# Nanobody changes against the ThiS family protein from Thalassoglobus

The target is a ThiS family protein from Thalassoglobus, and the binder is a nanobody.

Target sequence: MPQIKVEFFGVPRLKAKVPFTHVEAGNVTEMLNALVREVPEFTQACVDEGQLSSECLLSINGVQFTRDVSTPLREGDEVLILSADVGG

Starting nanobody: QVQLQESGGGLVQPGGSLRLSCAASGRIPNRYGDSWFRQAPGKEREFVAVALRRSGETFYADSVQGRFTVSRDDAKNTVYLQMNSLKPEDTAVYYCAIIEQLTPITFYAYWGQGTQVTVSA

Co-folded model of the target and the binder:
């Protein structure tokens, strides 16, 4: 199982209440599922039916930007979860 | 074809300041955000700062929070990174990345070629 570092910024960080965590995941879907246990308030606020909120963006290793949950992850990947919008 | 060119890097003493610029050669449709990354020798590229286009909200890596400020000048199609209170650990090649949203879930990043920042006594 790939070990992934997940860092949170903006609203994601406020909800996660930690700057980062580690999970085991082979793709973004598995990462989001693992985050339910580690940072439940983040997932309650920012994940809907296995999808990231349209207000969030992922950066993978500082080179790939996506919201596509099928995206593969590899051992040692660093994923940033950025807030896109402050809401109305 | 949009191309990005960073400038403003150089050699500076600890505690000094630099302002990096990133000029874009054309329009980027559906521009999502303007960001900076850096890569020190022997390390992986790391996030520095981002300014989201729609909200104007900015986020910074913890290591630069309070010292760096990202901004933009839309008339000049240029993104800036103001770097204050520079430390030797800020030594790196700095890259700008301008993010275009292609679909609800896919994005494309335009990258510059980088500008060297060296902080040493």
């Amino acid at each position: 199982m790939p070990q992934i570092k997940v860092e949170f910024f903006g609203v994601p960080r406020l909800k996660a209440k930690v700057p980062f965590t580690h999970v085991e995941a082979g793709n973004v879907t598995e990462m989001l599922n693992a985050l339910v246990r580690e940072v439940p308030e983040f997932t309650q606020a920012c994940v809907d039916e296995g999808q990231l909120s349209s207000e969030c963006l992922l950066s993978i290793n500082g080179v790939q930007f996506t919201r596509d949950v099928s995206t593969p992850l590899r051992e040692g990947d660093e994923v940033l979860i950025l807030s896109a919008d402050v809401g109305g | 074809q949009v191309q990005l060119q960073e400038s403003g890097g150089g050699l500076v003493q600890p505690g000094g300041s630099l302002r990096l610029s990133c000029a874009a050669s054309g329009r980027i449709p559906n521009r999502y955000g303007d960001s900076w990354f850096r890569q020190a020798p022997g390390k992986e590229r790391e996030f520095v700062a981002v300014a989201l286009r729609r909200s104007g909200e900015t986020f910074y890596a913890d290591s630069v929070q309070g010292r760096f400020t990202v901004s933009r000048d839309d008339a000049k199609n240029t993104v800036y990174l103001q770097m204050n209170s520079l430390k030797p650990e800020d030594t790196a090649v700095y890259y700008c990345a301008i993010i275009e949203q292609l679909t609800p879930i896919t994005f494309y990043a335009y990258w510059g070629q980088g500008t060297q920042v060296t902080v040493s006594a």

Nothing here was measured at the bench: the structures and the binding effects are all computed. Residues are numbered sequentially along each chain.

## CDR2 and the base of CDR3

The first variant combined S55V and E57Y in CDR2 with A109G in CDR3. It is predicted to bind much more weakly than the starting design, which stayed the parent. In the parent, S55 and E57 only grazed the target's D85 and S83, while A109 sat against the target's F65. The model found no credible placement for the variant, so there are no new contacts to compare. Glycine's lack of a side chain facing F65 may have contributed, but the three changes can't be separated.

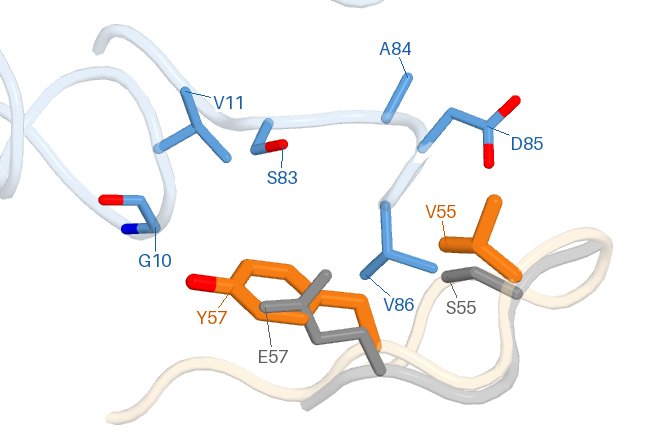
S55V and E57Y modelled onto the parent's pose, near target residues S83, A84, D85 and V86; the old side chains are gray, the new ones orange and the target's residues blue. Only one of the repeated predictions is pictured each time, with dashes for its possible hydrogen bonds; a bond that most other predictions lack is treated as absent in the text.

Next came L52Y and E57V in CDR2, together with I99R in CDR3. Again the prediction was much weaker binding, and the parent was kept. L52 had rested on the target's A84, E57 had lightly touched S83, and I99 had covered F65. This variant wasn't placed reliably either. A likely contributor is I99R, which would set a charged side chain against the nonpolar F65, though the other two changes may share the blame.

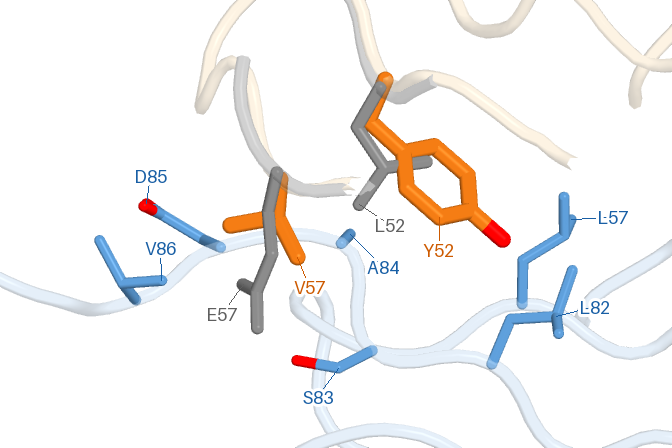
L52Y and E57V modelled onto the parent's pose, near target residues L57, S83, A84 and D85.

F59I, in CDR2, was tried alone. It is predicted to bind more tightly, and it became the new parent. F59 had touched the target's F9, G10 and S83; I59 kept only F9. Elsewhere, the binder's framework residue F47 gained contact with the target's L82. Perhaps the smaller side chain leaves room for that, which would offset the contacts lost at 59 itself.

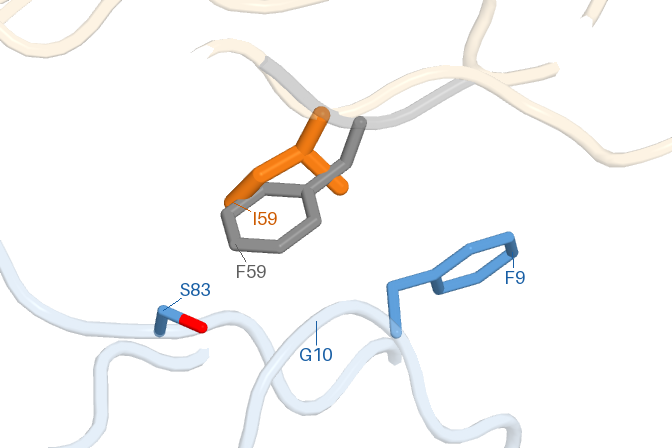
F59I, with target residues F9, G10 and S83.

## CDR1 and the CDR3 loop

The following variant joined S35K in CDR1 to F107H in CDR3. It is predicted to bind much more weakly and was dropped. S35 had no steady contact with the target, but F107 was in the thick of the interface, against the target's L57, F65, T66 and R67. No trustworthy pose came back. Histidine is smaller and more polar than phenylalanine, so it probably covers L57 and F65 less well, although the lysine at 35 could also have done harm.

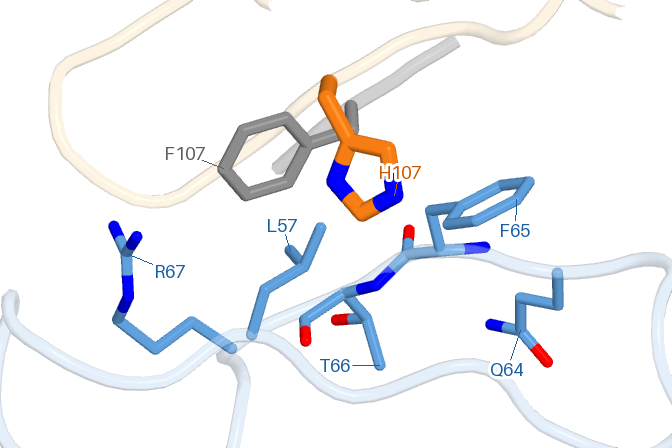
F107H modelled onto the parent's pose, near target residues L57, F65, T66 and R67.

Y32D in CDR1 was then combined with I105V and F107G in CDR3. Predicted binding was much weaker, so the parent didn't change. Y32 had touched the target's L57, A84 and D85, with hydrogen bonds from its side chain to R67 and to the backbone of D85. I105 lay against R67 and D68, and its own backbone hydrogen-bonded to T66, R67 and D68. F107 made the contacts described above. The model couldn't position this variant with any confidence. Glycine at 107 has no side chain to cover L57 and F65, which is one plausible cause among three changes.

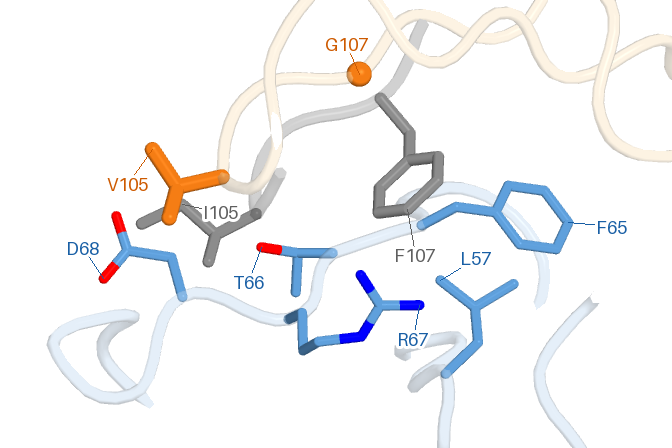
I105V and F107G modelled onto the parent's pose, near target residues L57, F65, T66, R67 and D68.

## The CDR1 and CDR2 surface

Y32F in CDR1 came with L52I and I59Q in CDR2. The trio is predicted to bind more tightly and became the parent. F32 still touched the target's L57 and A84 but gave up tyrosine's contact with D85 and both hydrogen bonds. At 52, isoleucine kept D85 and exchanged S83 for A84. Q59 left F9 for L82 and S83, and its side chain hydrogen-bonded to the backbone of S83. That new bond may have made up for those lost at 32, but the credit can't be divided.

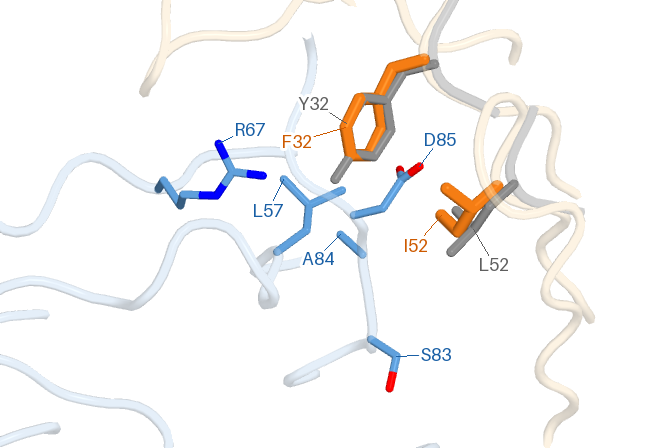
Y32F and L52I, with target residues L57, R67, S83, A84 and D85.

I52V and R54L in CDR2 were paired with I99L in CDR3. This variant is predicted to bind more weakly, and the parent held. V52 made only slight contact with S83, A84 and D85, where I52 had rested firmly on A84 and D85. R54 had lain against D85, with a side-chain hydrogen bond to the backbone of V86; L54 merely brushed G87. L99 kept its contact with F65. The loss of a positive charge beside the acidic D85 is a reasonable suspect, though not an isolated one.

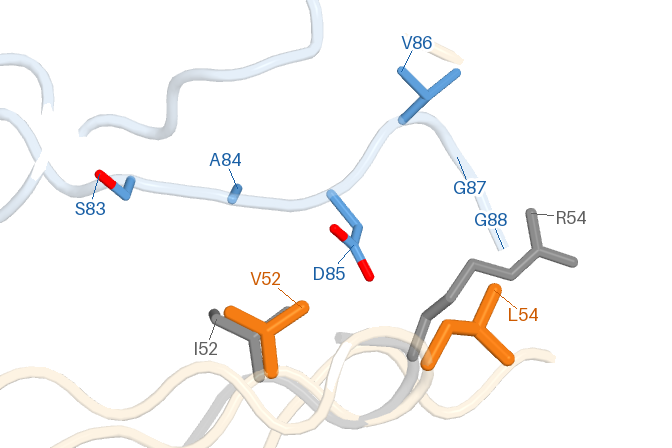
I52V and R54L, with target residues S83, A84, D85, V86 and G87.

Another variant carried F32D in CDR1, S55Y in CDR2 and F107W in CDR3. It is predicted to bind much more weakly, and it was not carried forward. F32 had covered the target's L57 and A84, S55 had sat against D85 with a backbone hydrogen bond to it, and F107 had filled its usual place by L57, F65, T66 and R67. The model gave no dependable arrangement. Aspartate at 32 would put a negative charge where the parent had a nonpolar ring, a probable handicap; whether tryptophan alone would be tolerated at 107 remains unknown.

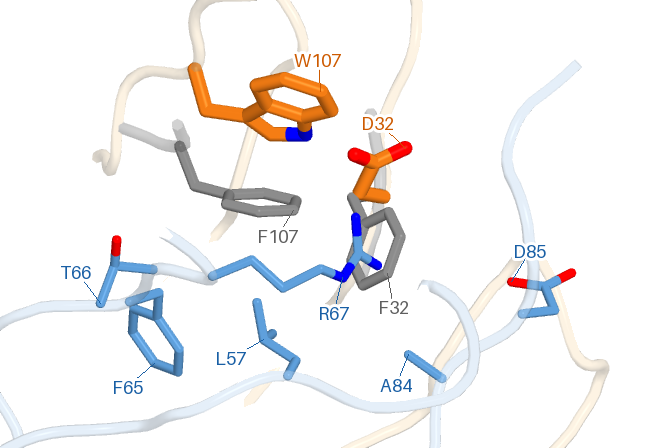
F32D and F107W modelled onto the parent's pose, near target residues L57, F65, R67, A84 and D85.

## Positions 55, 57 and 59 in CDR2

E57F was made on its own. Much weaker binding is predicted, so the parent stood. E57 had hydrogen-bonded to the target's S83. Phenylalanine's side chain can't form such a bond, which may be why the single change cost so much; with no reliable pose, the contacts can't confirm it.

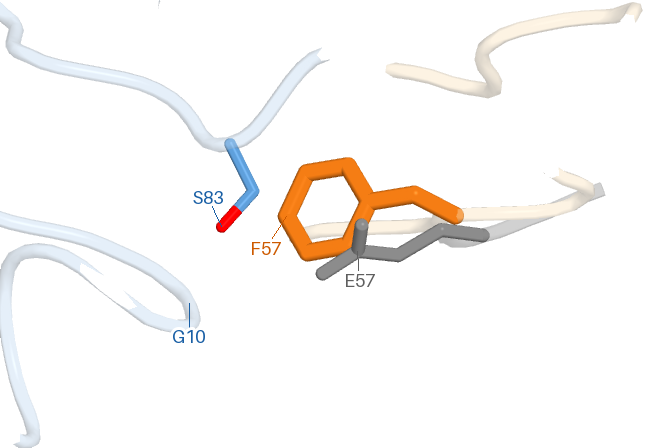
E57F modelled onto the parent's pose, near target residues G10 and S83.

S55T and Q59A were tested together. The pair is predicted to bind much more weakly and was discarded. T55 lost the backbone hydrogen bond to D85 and only skimmed the target's E55 and A84. A59 lost the side-chain hydrogen bond to the backbone of S83 and barely met F9 and S83. The binder's E57 gained contact with A84, D85 and V86, but F32 lost A84, R54 lost D85 and W111 lost G62. Alanine can't replace glutamine's polar contact, a likely part of the problem.

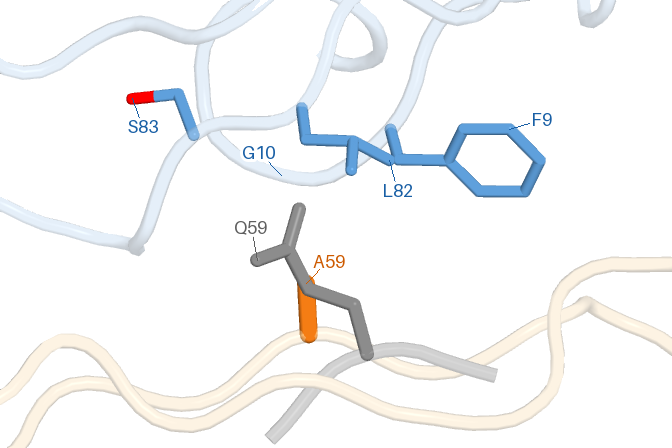
Q59A, with target residues F9, G10, L82 and S83.

## CDR2 together with the CDR3 loop

I52Y in CDR2 was joined by P104Y and I105E in CDR3. The result is predicted to bind much more weakly, leaving the parent in place. Some contacts actually grew: Y52 hydrogen-bonded to the backbone of S83, and Y104 did the same with the backbone of S54, while the backbone of 104 kept its bond to R67. E105 retained backbone hydrogen bonds to T66 and R67 but lost the one to D68. Its negative charge now sat near the equally negative D68, which probably counted against the variant. Q59 also lost L82, while F32 gained D85.

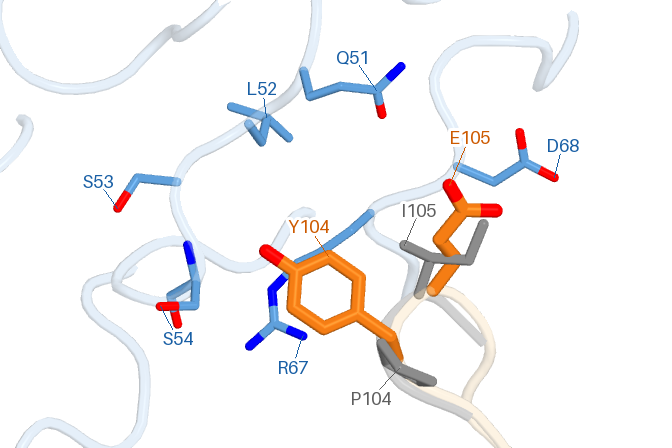
P104Y and I105E, with target residues S54, R67 and D68.

Q59H in CDR2 was paired with I99V in CDR3. Predicted binding was again much weaker, and the parent remained. H59 kept L82, S83 and the hydrogen bond to the backbone of S83, and even added F9. V99 still touched F65. Elsewhere, F47 lost L82 and S55 lost its backbone hydrogen bond to D85. Those losses seem too modest to account for so large a drop, so the contacts leave it largely unexplained.

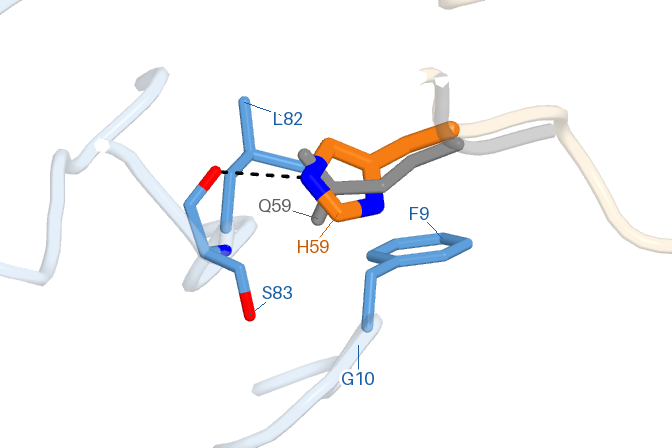
Q59H, with target residues F9, G10, L82 and S83.

## CDR3 and its flanks

F107Q, a single change in CDR3, is predicted to bind much more weakly; the parent was retained. F107 had its ring against L57, F65, T66 and R67, and the variant yielded no pose worth trusting. This is the clearest evidence on the position, since nothing else changed. A polar, nonaromatic side chain is likely a poor cover for L57 and F65.

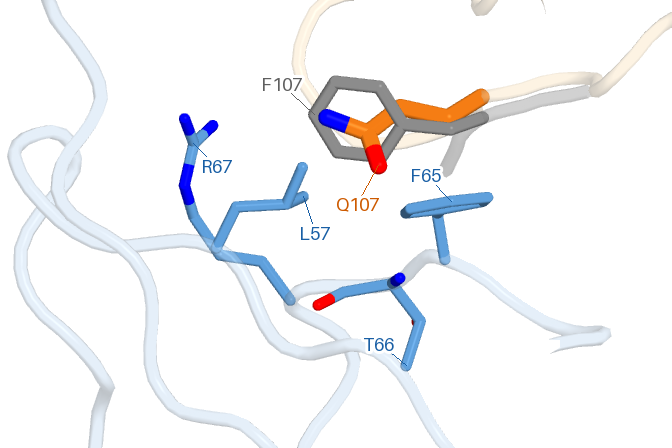
F107Q modelled onto the parent's pose, near target residues L57, F65, T66 and R67.

Y108R, right next door, was also a single change. It is predicted to bind more tightly and became the parent. Neither Y108 nor R108 had a steady contact with the target, so the interface offers no explanation for the gain.

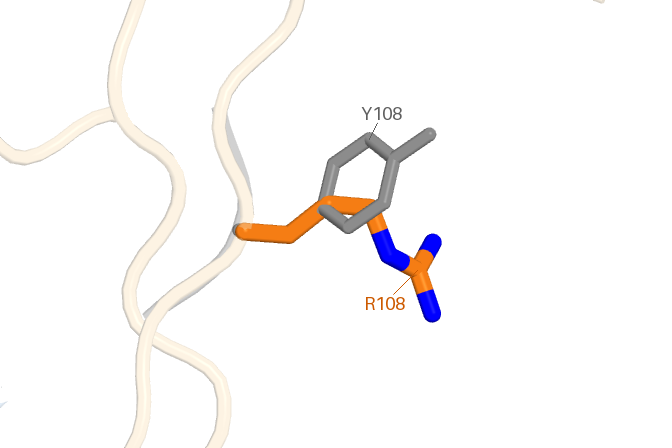
Y108R, with no target residue close enough to be drawn.

S35R in CDR1 was then combined with P104E in CDR3. Much weaker binding is predicted, and the parent was unchanged. R35 gained a side-chain hydrogen bond to the backbone of S83, and the backbone of E104 kept its bond to R67. F32, R53 and Q59 picked up contacts too. Against that, F37 lost G62, F47 lost L80 and I52 lost A84. A bulky, charged arginine at 35 may have disturbed these nonpolar residues, but P104E can't be ruled out.

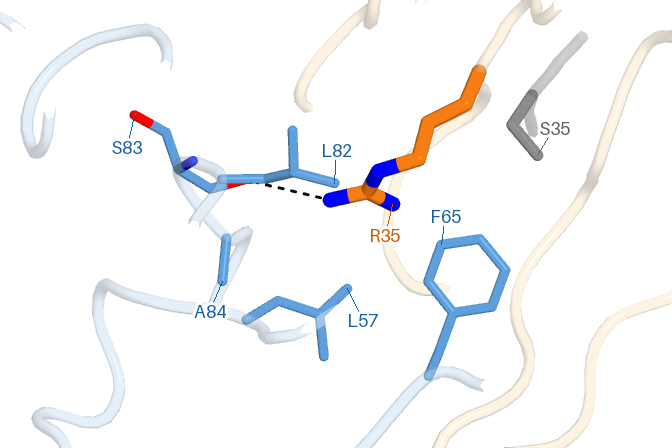
S35R, with target residues L57, F65, L82, S83 and A84.

## Positions 32 and 57

F32Y in CDR1 came with E57N in CDR2. The pair is predicted to bind more tightly and was carried forward. Y32 kept L57 and A84, touched D85 again, and hydrogen-bonded to R67 and D85. N57 rested on S83 and hydrogen-bonded to the backbone of A84, replacing E57's bond to S83. In addition, F37 reached L80, while the side chains of R45 and S55 bonded to the backbones of G62 and A84. Tyrosine's hydroxyl, absent from phenylalanine, plausibly helped, though its share can't be split from asparagine's.

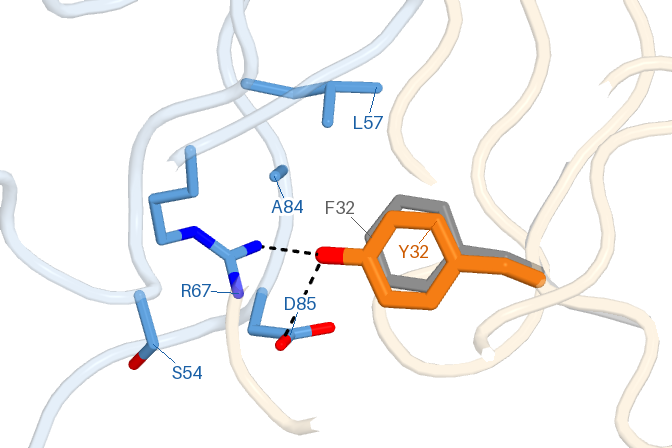
F32Y, with target residues L57, R67, A84 and D85.

This last variant is the best design overall, predicted to bind far more tightly than the start. It differs there by L52I, E57N, F59Q and Y108R; position 32 went to phenylalanine and came back to tyrosine.

Final nanobody: QVQLQESGGGLVQPGGSLRLSCAASGRIPNRYGDSWFRQAPGKEREFVAVAIRRSGNTQYADSVQGRFTVSRDDAKNTVYLQMNSLKPEDTAVYYCAIIEQLTPITFRAYWGQGTQVTVSA

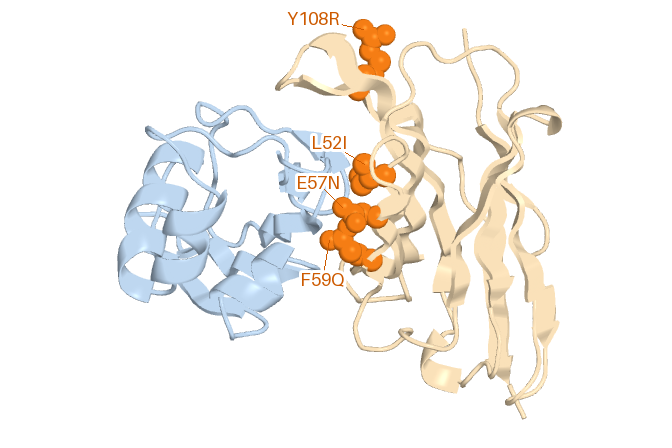
The whole final complex, with the target in pale blue, the binder in pale orange and the side chains that differ from the start as orange spheres.

## What this target wants from a binder

The predictions favor a nonpolar core with polar contacts around it. In CDR3, F107 covers the target's L57 and F65, and glutamine there was costly by itself. I99 and A109 also face F65; every variant that changed either did worse, but always alongside other changes. I105 and P104 add backbone hydrogen bonds to the target's T66–D68 stretch, where a negative charge near D68 looks unwise.

In CDR1, an aromatic residue at 32 suits L57 and A84. Both tyrosine and phenylalanine appeared in improved designs, while aspartate appeared only in failures. Position 35 is best left small, since lysine and arginine each featured in much weaker variants.

In CDR2, the predictions favor isoleucine at 52, arginine at 54 near D85, and serine at 55. Position 57 seems to want a polar side chain: phenylalanine alone was very costly, and asparagine was part of a gain. Position 59 accepted isoleucine and then glutamine, but shape or context matters, as the histidine variant kept the contacts and still fell far behind.

The framework residues F37, F47, D62 and W111 also line the interface, with D62 forming a salt bridge to the target's R13. They were never varied, so keeping them is the cautious choice. Y108R is a reminder that a predicted gain can come from a position with no visible contact at all.